Substitutions in an antibody Fv against a DUF1805 domain-containing protein

The starting design is an antibody Fv whose heavy chain (HC) and light chain (LC) sit against helices and neighboring loops of a DUF1805 domain-containing protein.

Target: MVRVIPLQIEAWSAVGVEVILPKTTLLAITAGDGYIMCGALDVQLLNEKLKDRHIIAGRAVGVRTLQQLLDAPLESVTDAAEAIGIKVGMSGQEAICILAKAAS

Starting design: VH: EVQLLESGGGLEQPGGSLRLSCVVSGFTLSEYPMNWVRQAPGKGLEWVAIIRRNGGNTYHADSVKGRFTISRDDSKNTLFLQMNNLRAEDTAVYYCTTGTLPPGPLEGAFWGQGTLVTVSS VL: DIVMTQSPLSLPVSPGEPASISCRSTQSFVGSTVIFIDWYLQKPGQSPQLLIYLVSNRASGVPDRFSGSGSGTYFTLKISRVEAEDFGVYYCVQTSQYPYTFGQGTKLEIK

Predicted complex (target, then binder):
């Protein structure tokens, strides 16, 4: 099952996505030109094999809900995310605000 | 290579009008927010207006609201500032700029060289 | 409107010495998720160039002798060792809410 949930974070709009699979739920939140995702995101792949796409993304581990994804510190970020000020240790909510501002 | 080139400045009388242009190359204008910032001679920087990317919401400083209008023509990769009912205090160099956050693949904030507007009777 | 006030307005310094410039806002950014405070350098006869964004991040190509910090209402740009190319006018700006507002500038000049 796929759920698409509009989110409002301070002045910023984002879209939450839940993909409910057998024994796992994939979580993502997108704003502007980037996204944050649960631990299933392969950040190293994005940086190495898909480098020329300049994918702006971060992941948080140990999250089971969209709210937890917003609250959790990012464990890893792509090089393109770091280039706009999204850093490891930053909350998912902080990253979403930066993504939305950069695109606004 | 990114370039921003302002034009359309000049001498005008109070109450007159000018239209500034900023021709952009090296990126697609509609993918980035664009700003006008001005600097009166010997003075600091003053933000004038912004047009947001895609869909194009605009915001203007109170000192110019109702008189100036930011706009863009994506087919010509050109940003505009329509300046009506000019006043002496509008005398400044006008810069176009991509804004304060570095855009993703551009890796920087870019500014034009500026165009001088002089409003004098 | 948020007013940004810089201090000092003029800062004479010899090459090789440190420099520190402050910027104070009339509105606290405590409680904001992200603080949109940036720093620019305008060298004589040139357009402004971005140095620091989001309080503390160096823009691409900016040397590590530049650093930014701050929170609440008080923000600082530091140069650990001033070099000849660093002279000019430094501006802070807030882009958290409209209208965007610049500080009045700090002229870094040779002592």
């Amino acid at each position: 099952m796929v759920r698409v949930i509009p989110l409002q974070i301070e002045a910023w709009s984002a879209v939450g996505v839940e993909v409910i699979l057998p024994k796992t739920t994939l979580l993502a939140i997108t704003a502007g030109d980037g996204y944050i995702m649960c631990g299933a995101l392969d950040v190293q792949l994005l940086n190495e094999k898909l480098k020329d796409r300049h994918i702006i993304a971060g992941r948080a581990v140990g999250v089971r809900t969209l709210q937890q994804l917003l609250d959790a510190p990012l464990e890893s970020v792509t090089d393109a995310a770091e280039a706009i000020g999204i850093k490891v240790g930053m909350s998912g909510q902080e990253a979403i605000c930066i993504l939305a501002k950069a695109a606004s | 290579e990114v370039q921003l080139l302002e034009s359309g400045g000049g001498l005008e009388q109070p109450g007159g009008s000018l239209r500034l242009s900023c021709v952009v190359s090296g990126f697609t204008l509609s993918e980035y927010p664009m700003n006008w910032v001005r600097q009166a001679p010997g003075k600091g920087l003053e933000w004038v207006a912004i047009i947001r990317r895609n869909g194009g919401n605009t915001y203007h400083a109170d000192s110019v609201k109702g008189r100036f209008t930011i706009s863009r023509d994506d087919s010509k990769n050109t940003l505009f500032l329509q300046m009506n009912n000019l006043r002496a205090e509008d005398t400044a160099v006008y810069y176009c700029t991509t804004g304060t956050l570095p855009p993703g693949p551009l890796e920087g904030a870019f500014w034009g060289q500026g165009t001088l507007v002089t409003v004098s009777s | 409107d948020i007013v940004m006030t810089q201090s000092p307005l003029s800062l004479p310094v010899s090459p090789g010495e440190p420099a520190s410039i402050s910027c104070r806002s009339t509105q606290s950014f405590v409680g904001s998720t992200v603080i949109f405070i940036d720093w620019y350098l305008q060298k004589p006869g040139q357009s402004p160039q971005l140095l620091i964004y989001l309080v503390s991040n160096r823009a691409s190509g900016v040397p590590d002798r530049f650093s930014g910090s701050g929170s609440g209402t008080y923000f600082t740009l530091k140069i650990s060792r001033v070099e000849a190319e660093d002279f000019g006018v430094y501006y802070c700006v807030q882009t958290s809410q409209y209208p965007y507002t610049f500080g009045q500038g700090t002229k870094l000049e040779i002592k």

Numbering is sequential along each chain, without an antibody scheme. HC Leu101 and LC Phe36, Thr95 and Tyr100 surround target Lys101, while HC Arg53 forms a salt bridge with target Asp33. LC Val34 and Leu54 cover target Ile98. All structures and outcomes here are model predictions, and experiments might show otherwise. Each trial is compared with the parent sequence, the best design so far.

Trial 1. What follows from HC T100P + LC T33P + LC Q97S, in CDR-H3, L1 and L3? Result: Predicted affinity decreases sharply, and the variant cannot be placed reliably. In the parent, LC Thr33 hydrogen-bonds to target Glu10 and Gln93. Proline has neither a hydroxyl nor a backbone NH, which may matter here, although either new proline could also distort its loop.

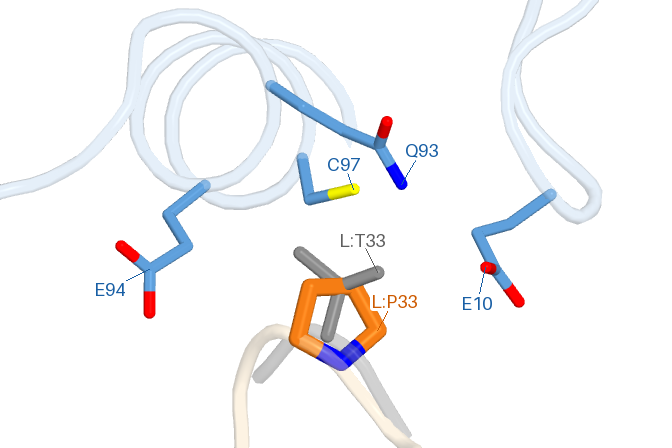
LC T33P beside target Glu10, Gln93, Glu94 and Cys97, with the old side chain gray, the new orange and the target blue. Here and below, any dashes link polar atoms that lie close in one sampled model; a bond that most other predictions lack is treated as absent in the text.

Trial 2. How does HC R52T + LC T95D, in CDR-H2 and L3, fare? Result: It is far inferior by the score, with no dependable pose. HC Arg52 normally hydrogen-bonds to target Ser104, and the LC Thr95 backbone to target Lys101. Threonine may lack arginine's reach, and aspartate may be costly to bury.

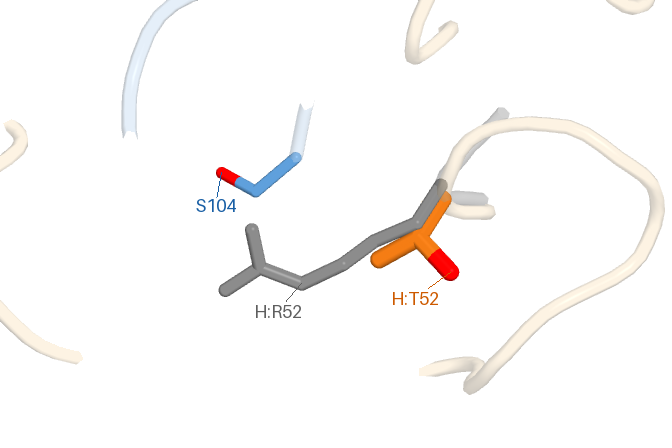
HC R52T near target Ser104, overlaid on the parent pose.

Trial 3. What does HC E31N + HC R53K + LC Y98E do? Result: Predicted affinity is lower. HC Lys53 keeps the salt bridge to target Asp33 but lacks arginine's packing against target Ala103, suggesting that charge is only part of the job. The other two sites make no steady contact, while LC Tyr100 loses its hydrogen bond to target Lys101.

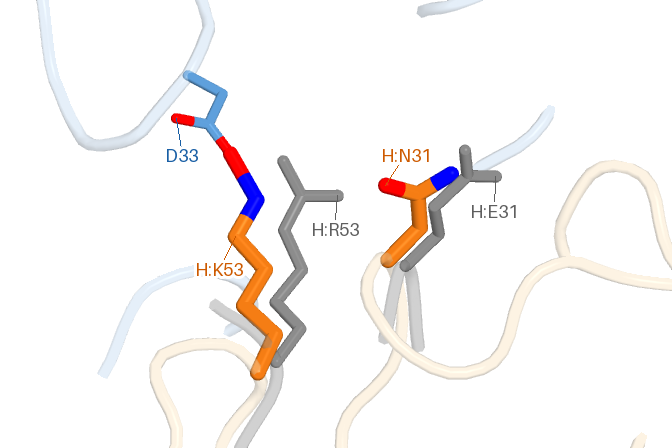
HC R53K + HC E31N with target Asp33, the parent overlaid on the new pose.

Trial 4. How does HC R53F + LC F36L compare? Result: The variant is much less likely to bind, by the model, and its placement is uncertain. Phenylalanine cannot form the salt bridge to target Asp33, and leucine removes the LC ring lying against target Lys101. Either loss could be responsible.

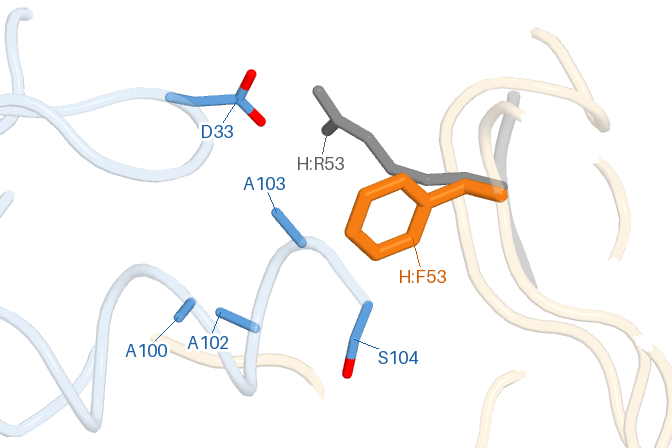
HC R53F on the parent pose, near target Asp33 and Ala103.

Trial 5. What happens with HC L101T + LC L54G, in CDR-H3 and L2? Result: The pair is computed to be strongly unfavorable, and no convincing complex emerges. HC Leu101 ordinarily rests against target Lys101 and Ala102, and LC Leu54 against target Ile98. Shrinking both probably sacrifices hydrophobic packing.

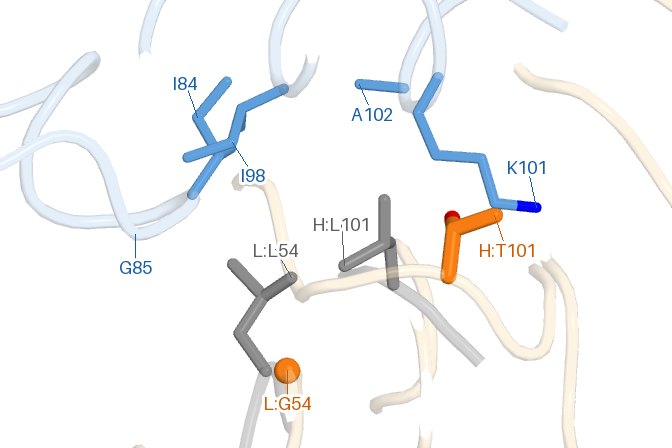
HC L101T + LC L54G near target Ile98, Lys101 and Ala102.

Trial 6. Does HC R53H + HC G104Y change the prediction? Result: Predicted affinity is far lower, with the pose unresolved. Histidine, mostly uncharged, is probably a poor partner for target Asp33. Tyrosine may also crowd the spot where HC Gly104 grazes target Ile84.

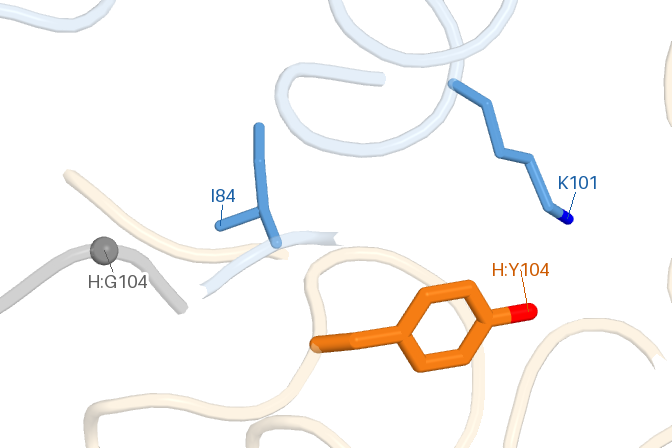
HC G104Y on the parent pose, with target Ile84 and Lys101.

Trial 7. What comes of HC L106P + HC E107L + LC S96W, in CDR-H3 and L3? Result: The set is far inferior by the score and yields no trustworthy pose. None of the original residues touches the target steadily, so contacts do not explain this. Altered loop shape is one possibility.

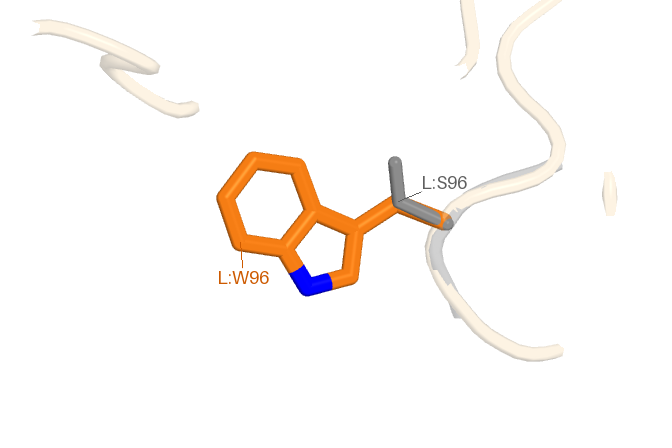
LC S96W on the parent pose, with no target residue close enough to draw.

Trial 8. How does LC Y53A + LC Y100T, in the framework and CDR-L3, perform? Result: Predicted affinity decreases greatly, leaving no reliable binding geometry. In the parent, LC Tyr53 hydrogen-bonds to the target Ala83 backbone and leans on target Ile84, while LC Tyr100 bonds to target Lys101. The shorter replacements probably cannot span these gaps.

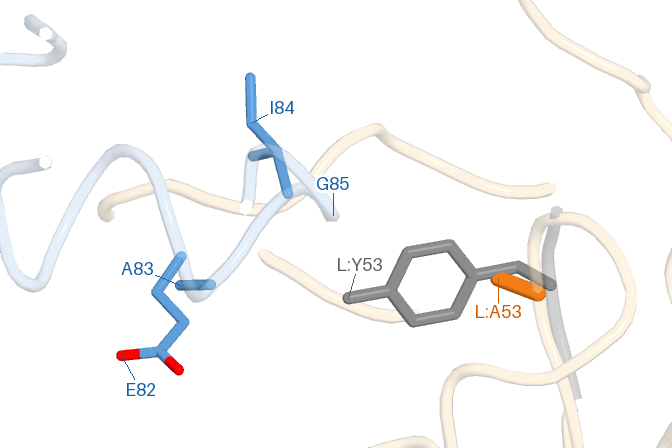
LC Y53A on the parent pose, beside target Glu82 through Gly85.

Trial 9. What is the effect of HC G104L + LC L54Q? Result: Predicted affinity is about the same, and the parent sequence stays. HC Leu104 gains packing against target His54, Ala80 and Ala83. LC Gln54 still meets target Ile98 and adds a hydrogen bond to the target Ile84 backbone. Strain or desolvation may offset these additions.

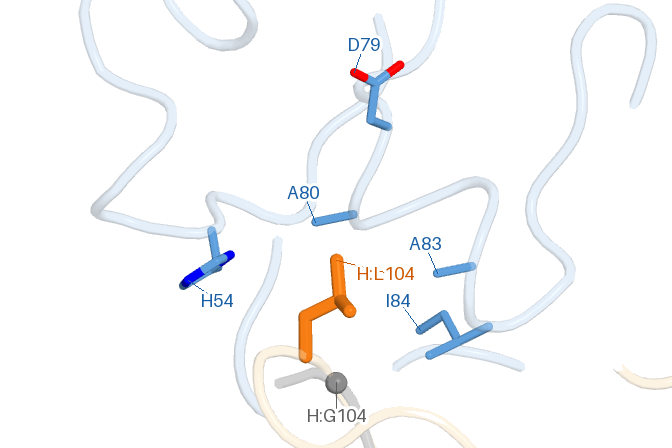
HC G104L near target His54, Ala80 and Ala83.

Trial 10. How does HC G99N + HC P102L, within CDR-H3, fare? Result: Predicted affinity increases, and both substitutions are carried forward. HC Asn99 brushes target Lys101, where glycine has no steady contact, and HC Leu102 grazes target Ile84, much as proline does. Such faint contacts explain little, so the gain may come from loop conformation.

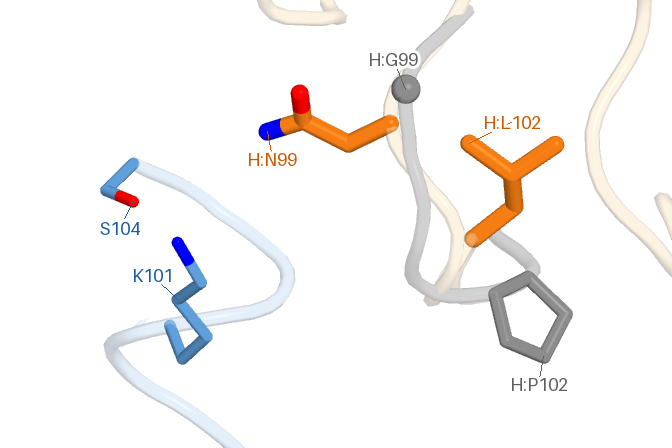
HC P102L + HC G99N with target Lys101 and Ser104, the parent overlaid on the new pose.

Trial 11. What follows from HC P105R + HC E107Q + LC T95S? Result: The variant is superior by the score and becomes the parent sequence. HC Arg105 retains packing against target His54, and LC Ser95 keeps the backbone bond to target Lys101. HC Gln107 newly meets target Ala83, perhaps because a neutral amide buries more easily than glutamate, though its share is not isolated. LC Thr33 loses contact with target Cys97.

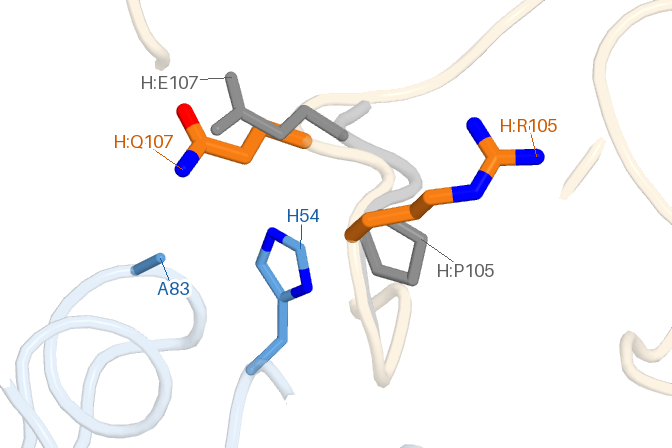
HC P105R + HC E107Q with target His54 and Ala83.

Trial 12. What does HC L101V + LC Y100S do? Result: The pair is computed to be unfavorable. HC Val101 touches target Ile84 instead of target Lys101 and Ala102, and LC Ser100 lacks tyrosine's hydrogen bond. Both appear to loosen the enclosure of target Lys101.

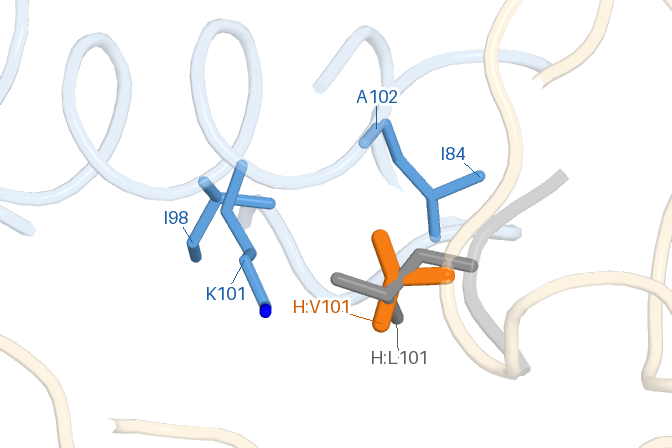
HC L101V among target Ile84, Ile98, Lys101 and Ala102.

Trial 13. How does HC R53K + HC N99D compare? Result: It is less likely to bind, by the model. HC Asp99 gains a salt bridge to target Lys101, and HC Arg52 gains hydrogen bonding to target Ser104. However, HC Lys53, while still paired with target Asp33, loses target Ala103, and HC Pro33 loses target Ser104. The lost packing may outweigh the polar gains.

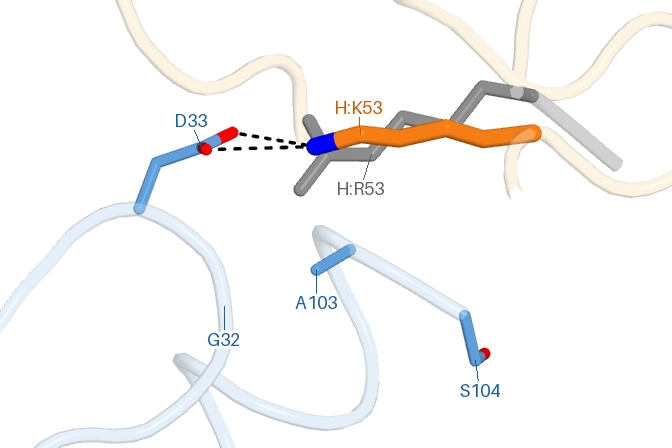
HC R53K with target Gly32, Asp33, Ala103 and Ser104.

Trial 14. What happens with HC T100S + LC S96N, in CDR-H3 and L3? Result: Predicted affinity is higher, and both join the parent sequence. Neither position contacts the target steadily before or after. HC Arg53 gains a hydrogen bond to the target Ala103 backbone, suggesting an indirect adjustment of fit.

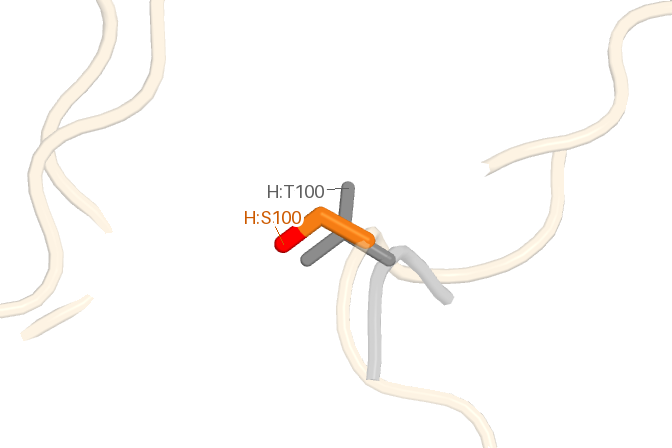
HC T100S, with no target residue near enough to show.

Trial 15. How does HC N54D + HC L102I + LC F36D perform? Result: Predicted affinity decreases steeply. Contacts at the HC sites are unchanged, and LC Asp36 adds a salt bridge to target Lys101. Yet LC Thr33, Val34 and Leu54 lose contacts with target Gln93, Glu94 and Gly85, respectively. The phenylalanine ring may help seat the surrounding LC loops.

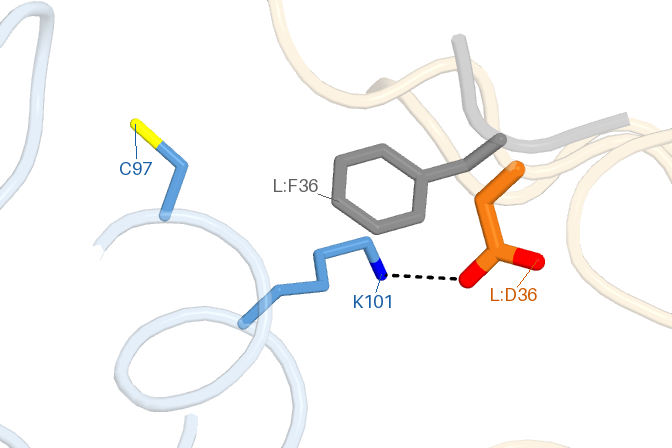
LC F36D beside target Cys97 and Lys101.

Trial 16. What comes of LC G31H + LC F36Q, both in CDR-L1? Result: This is computed to be highly unfavorable, without a credible pose. Glutamine removes the ring against target Lys101, and histidine adds bulk where LC Gly31 skims target Glu10. Either could unsettle the loop.

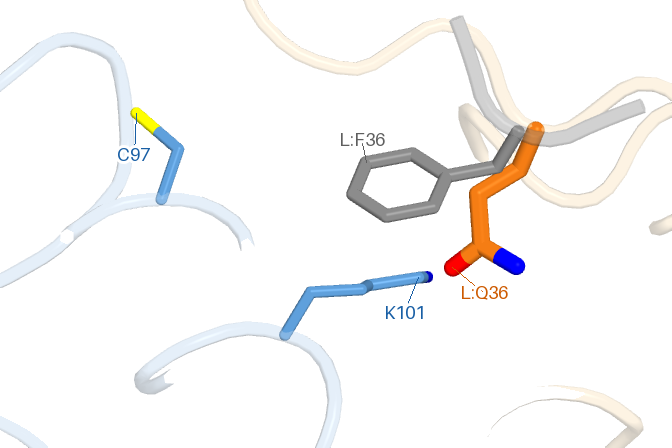
LC F36Q beside target Cys97 and Lys101.

Trial 17. What is the effect of HC P33E + LC G31N + LC N57R? Result: The variant is far less likely to bind, by the model, and its position is unclear. HC Pro33 ordinarily rests on target Ser104, while LC Gly31 lightly touches target Glu10, and LC Asn57 target Gly85 and Lys87. Changed loop geometry or repulsion between arginine and target Lys87 could contribute.

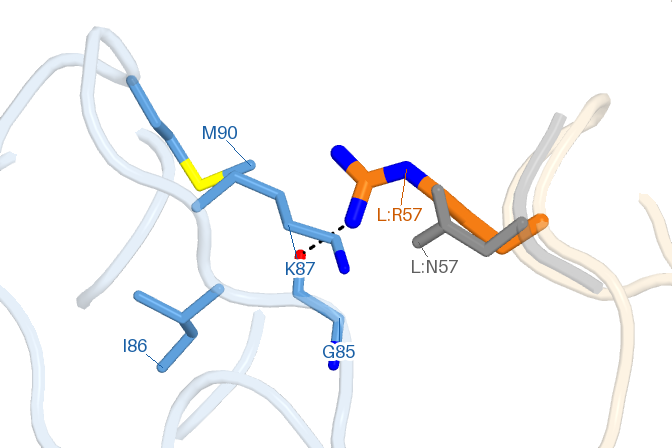
LC N57R near target Gly85, Ile86, Lys87 and Met90.

Trial 18. How does HC N54S + LC S95V + LC Y100W fare? Result: It is inferior by the score. HC position 54 stays out of contact. Target Lys101 keeps its bond to the LC backbone at position 95 and gains one to LC Asn96, but LC Trp100 makes no steady contact, plausibly for want of tyrosine's hydroxyl. HC Arg52 also loses packing against target Ser104, and HC Arg53 its bond to target Ala103.

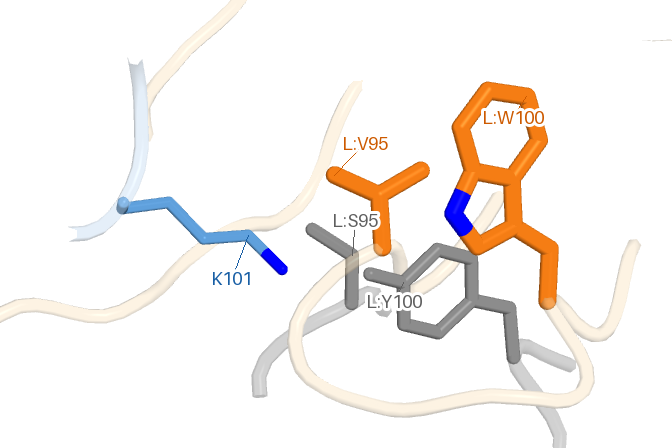
LC S95V + LC Y100W with target Lys101.

The best design carries HC G99N + T100S + P102L + P105R + E107Q and LC T95S + S96N, from trials 10, 11 and 14. Its predicted affinity is far higher than the starting design's, and its interface is modelled with confidence.

Final design: VH: EVQLLESGGGLEQPGGSLRLSCVVSGFTLSEYPMNWVRQAPGKGLEWVAIIRRNGGNTYHADSVKGRFTISRDDSKNTLFLQMNNLRAEDTAVYYCTTNSLLPGRLQGAFWGQGTLVTVSS VL: DIVMTQSPLSLPVSPGEPASISCRSTQSFVGSTVIFIDWYLQKPGQSPQLLIYLVSNRASGVPDRFSGSGSGTYFTLKISRVEAEDFGVYYCVQSNQYPYTFGQGTKLEIK

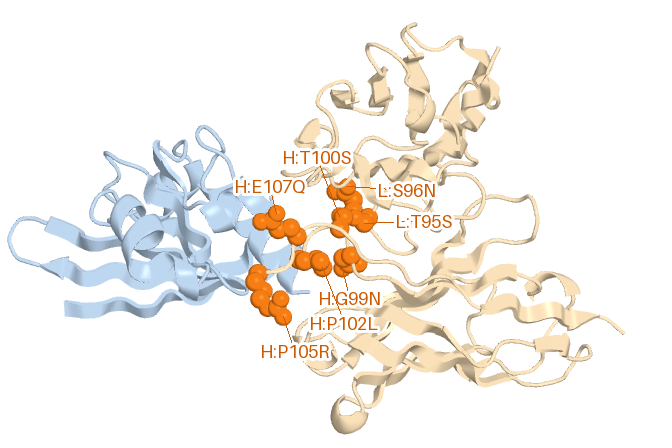
The final complex, with the target pale blue, the binder pale orange and side chains that differ from the start as orange spheres.

The predictions favor enclosing target Lys101 with an aromatic ring at LC Phe36, a long-reaching hydroxyl at LC Tyr100 and the backbone of a small residue, LC Ser95. They favor HC Arg53 for engaging both target Asp33 and Ala103, with HC Pro33 and Arg52 against target Ser104. Hydrophobic HC Leu101 covers target Ala102, and LC Val34 and Leu54 cover target Ile98, flanked by hydrogen bonds from LC Thr33 and Tyr53. In CDR-H3, HC Arg105 and neutral Gln107 lie against target His54 and Ala83.

Because substitutions come in groups, these individual preferences remain inferences. Overall, the predictions favor adjusting CDR-H3 and L3 around the existing anchors. They disfavor replacing HC Arg53 or the contacting aromatics, shortening HC Leu101, introducing loop prolines, and trading established packing for a new salt bridge.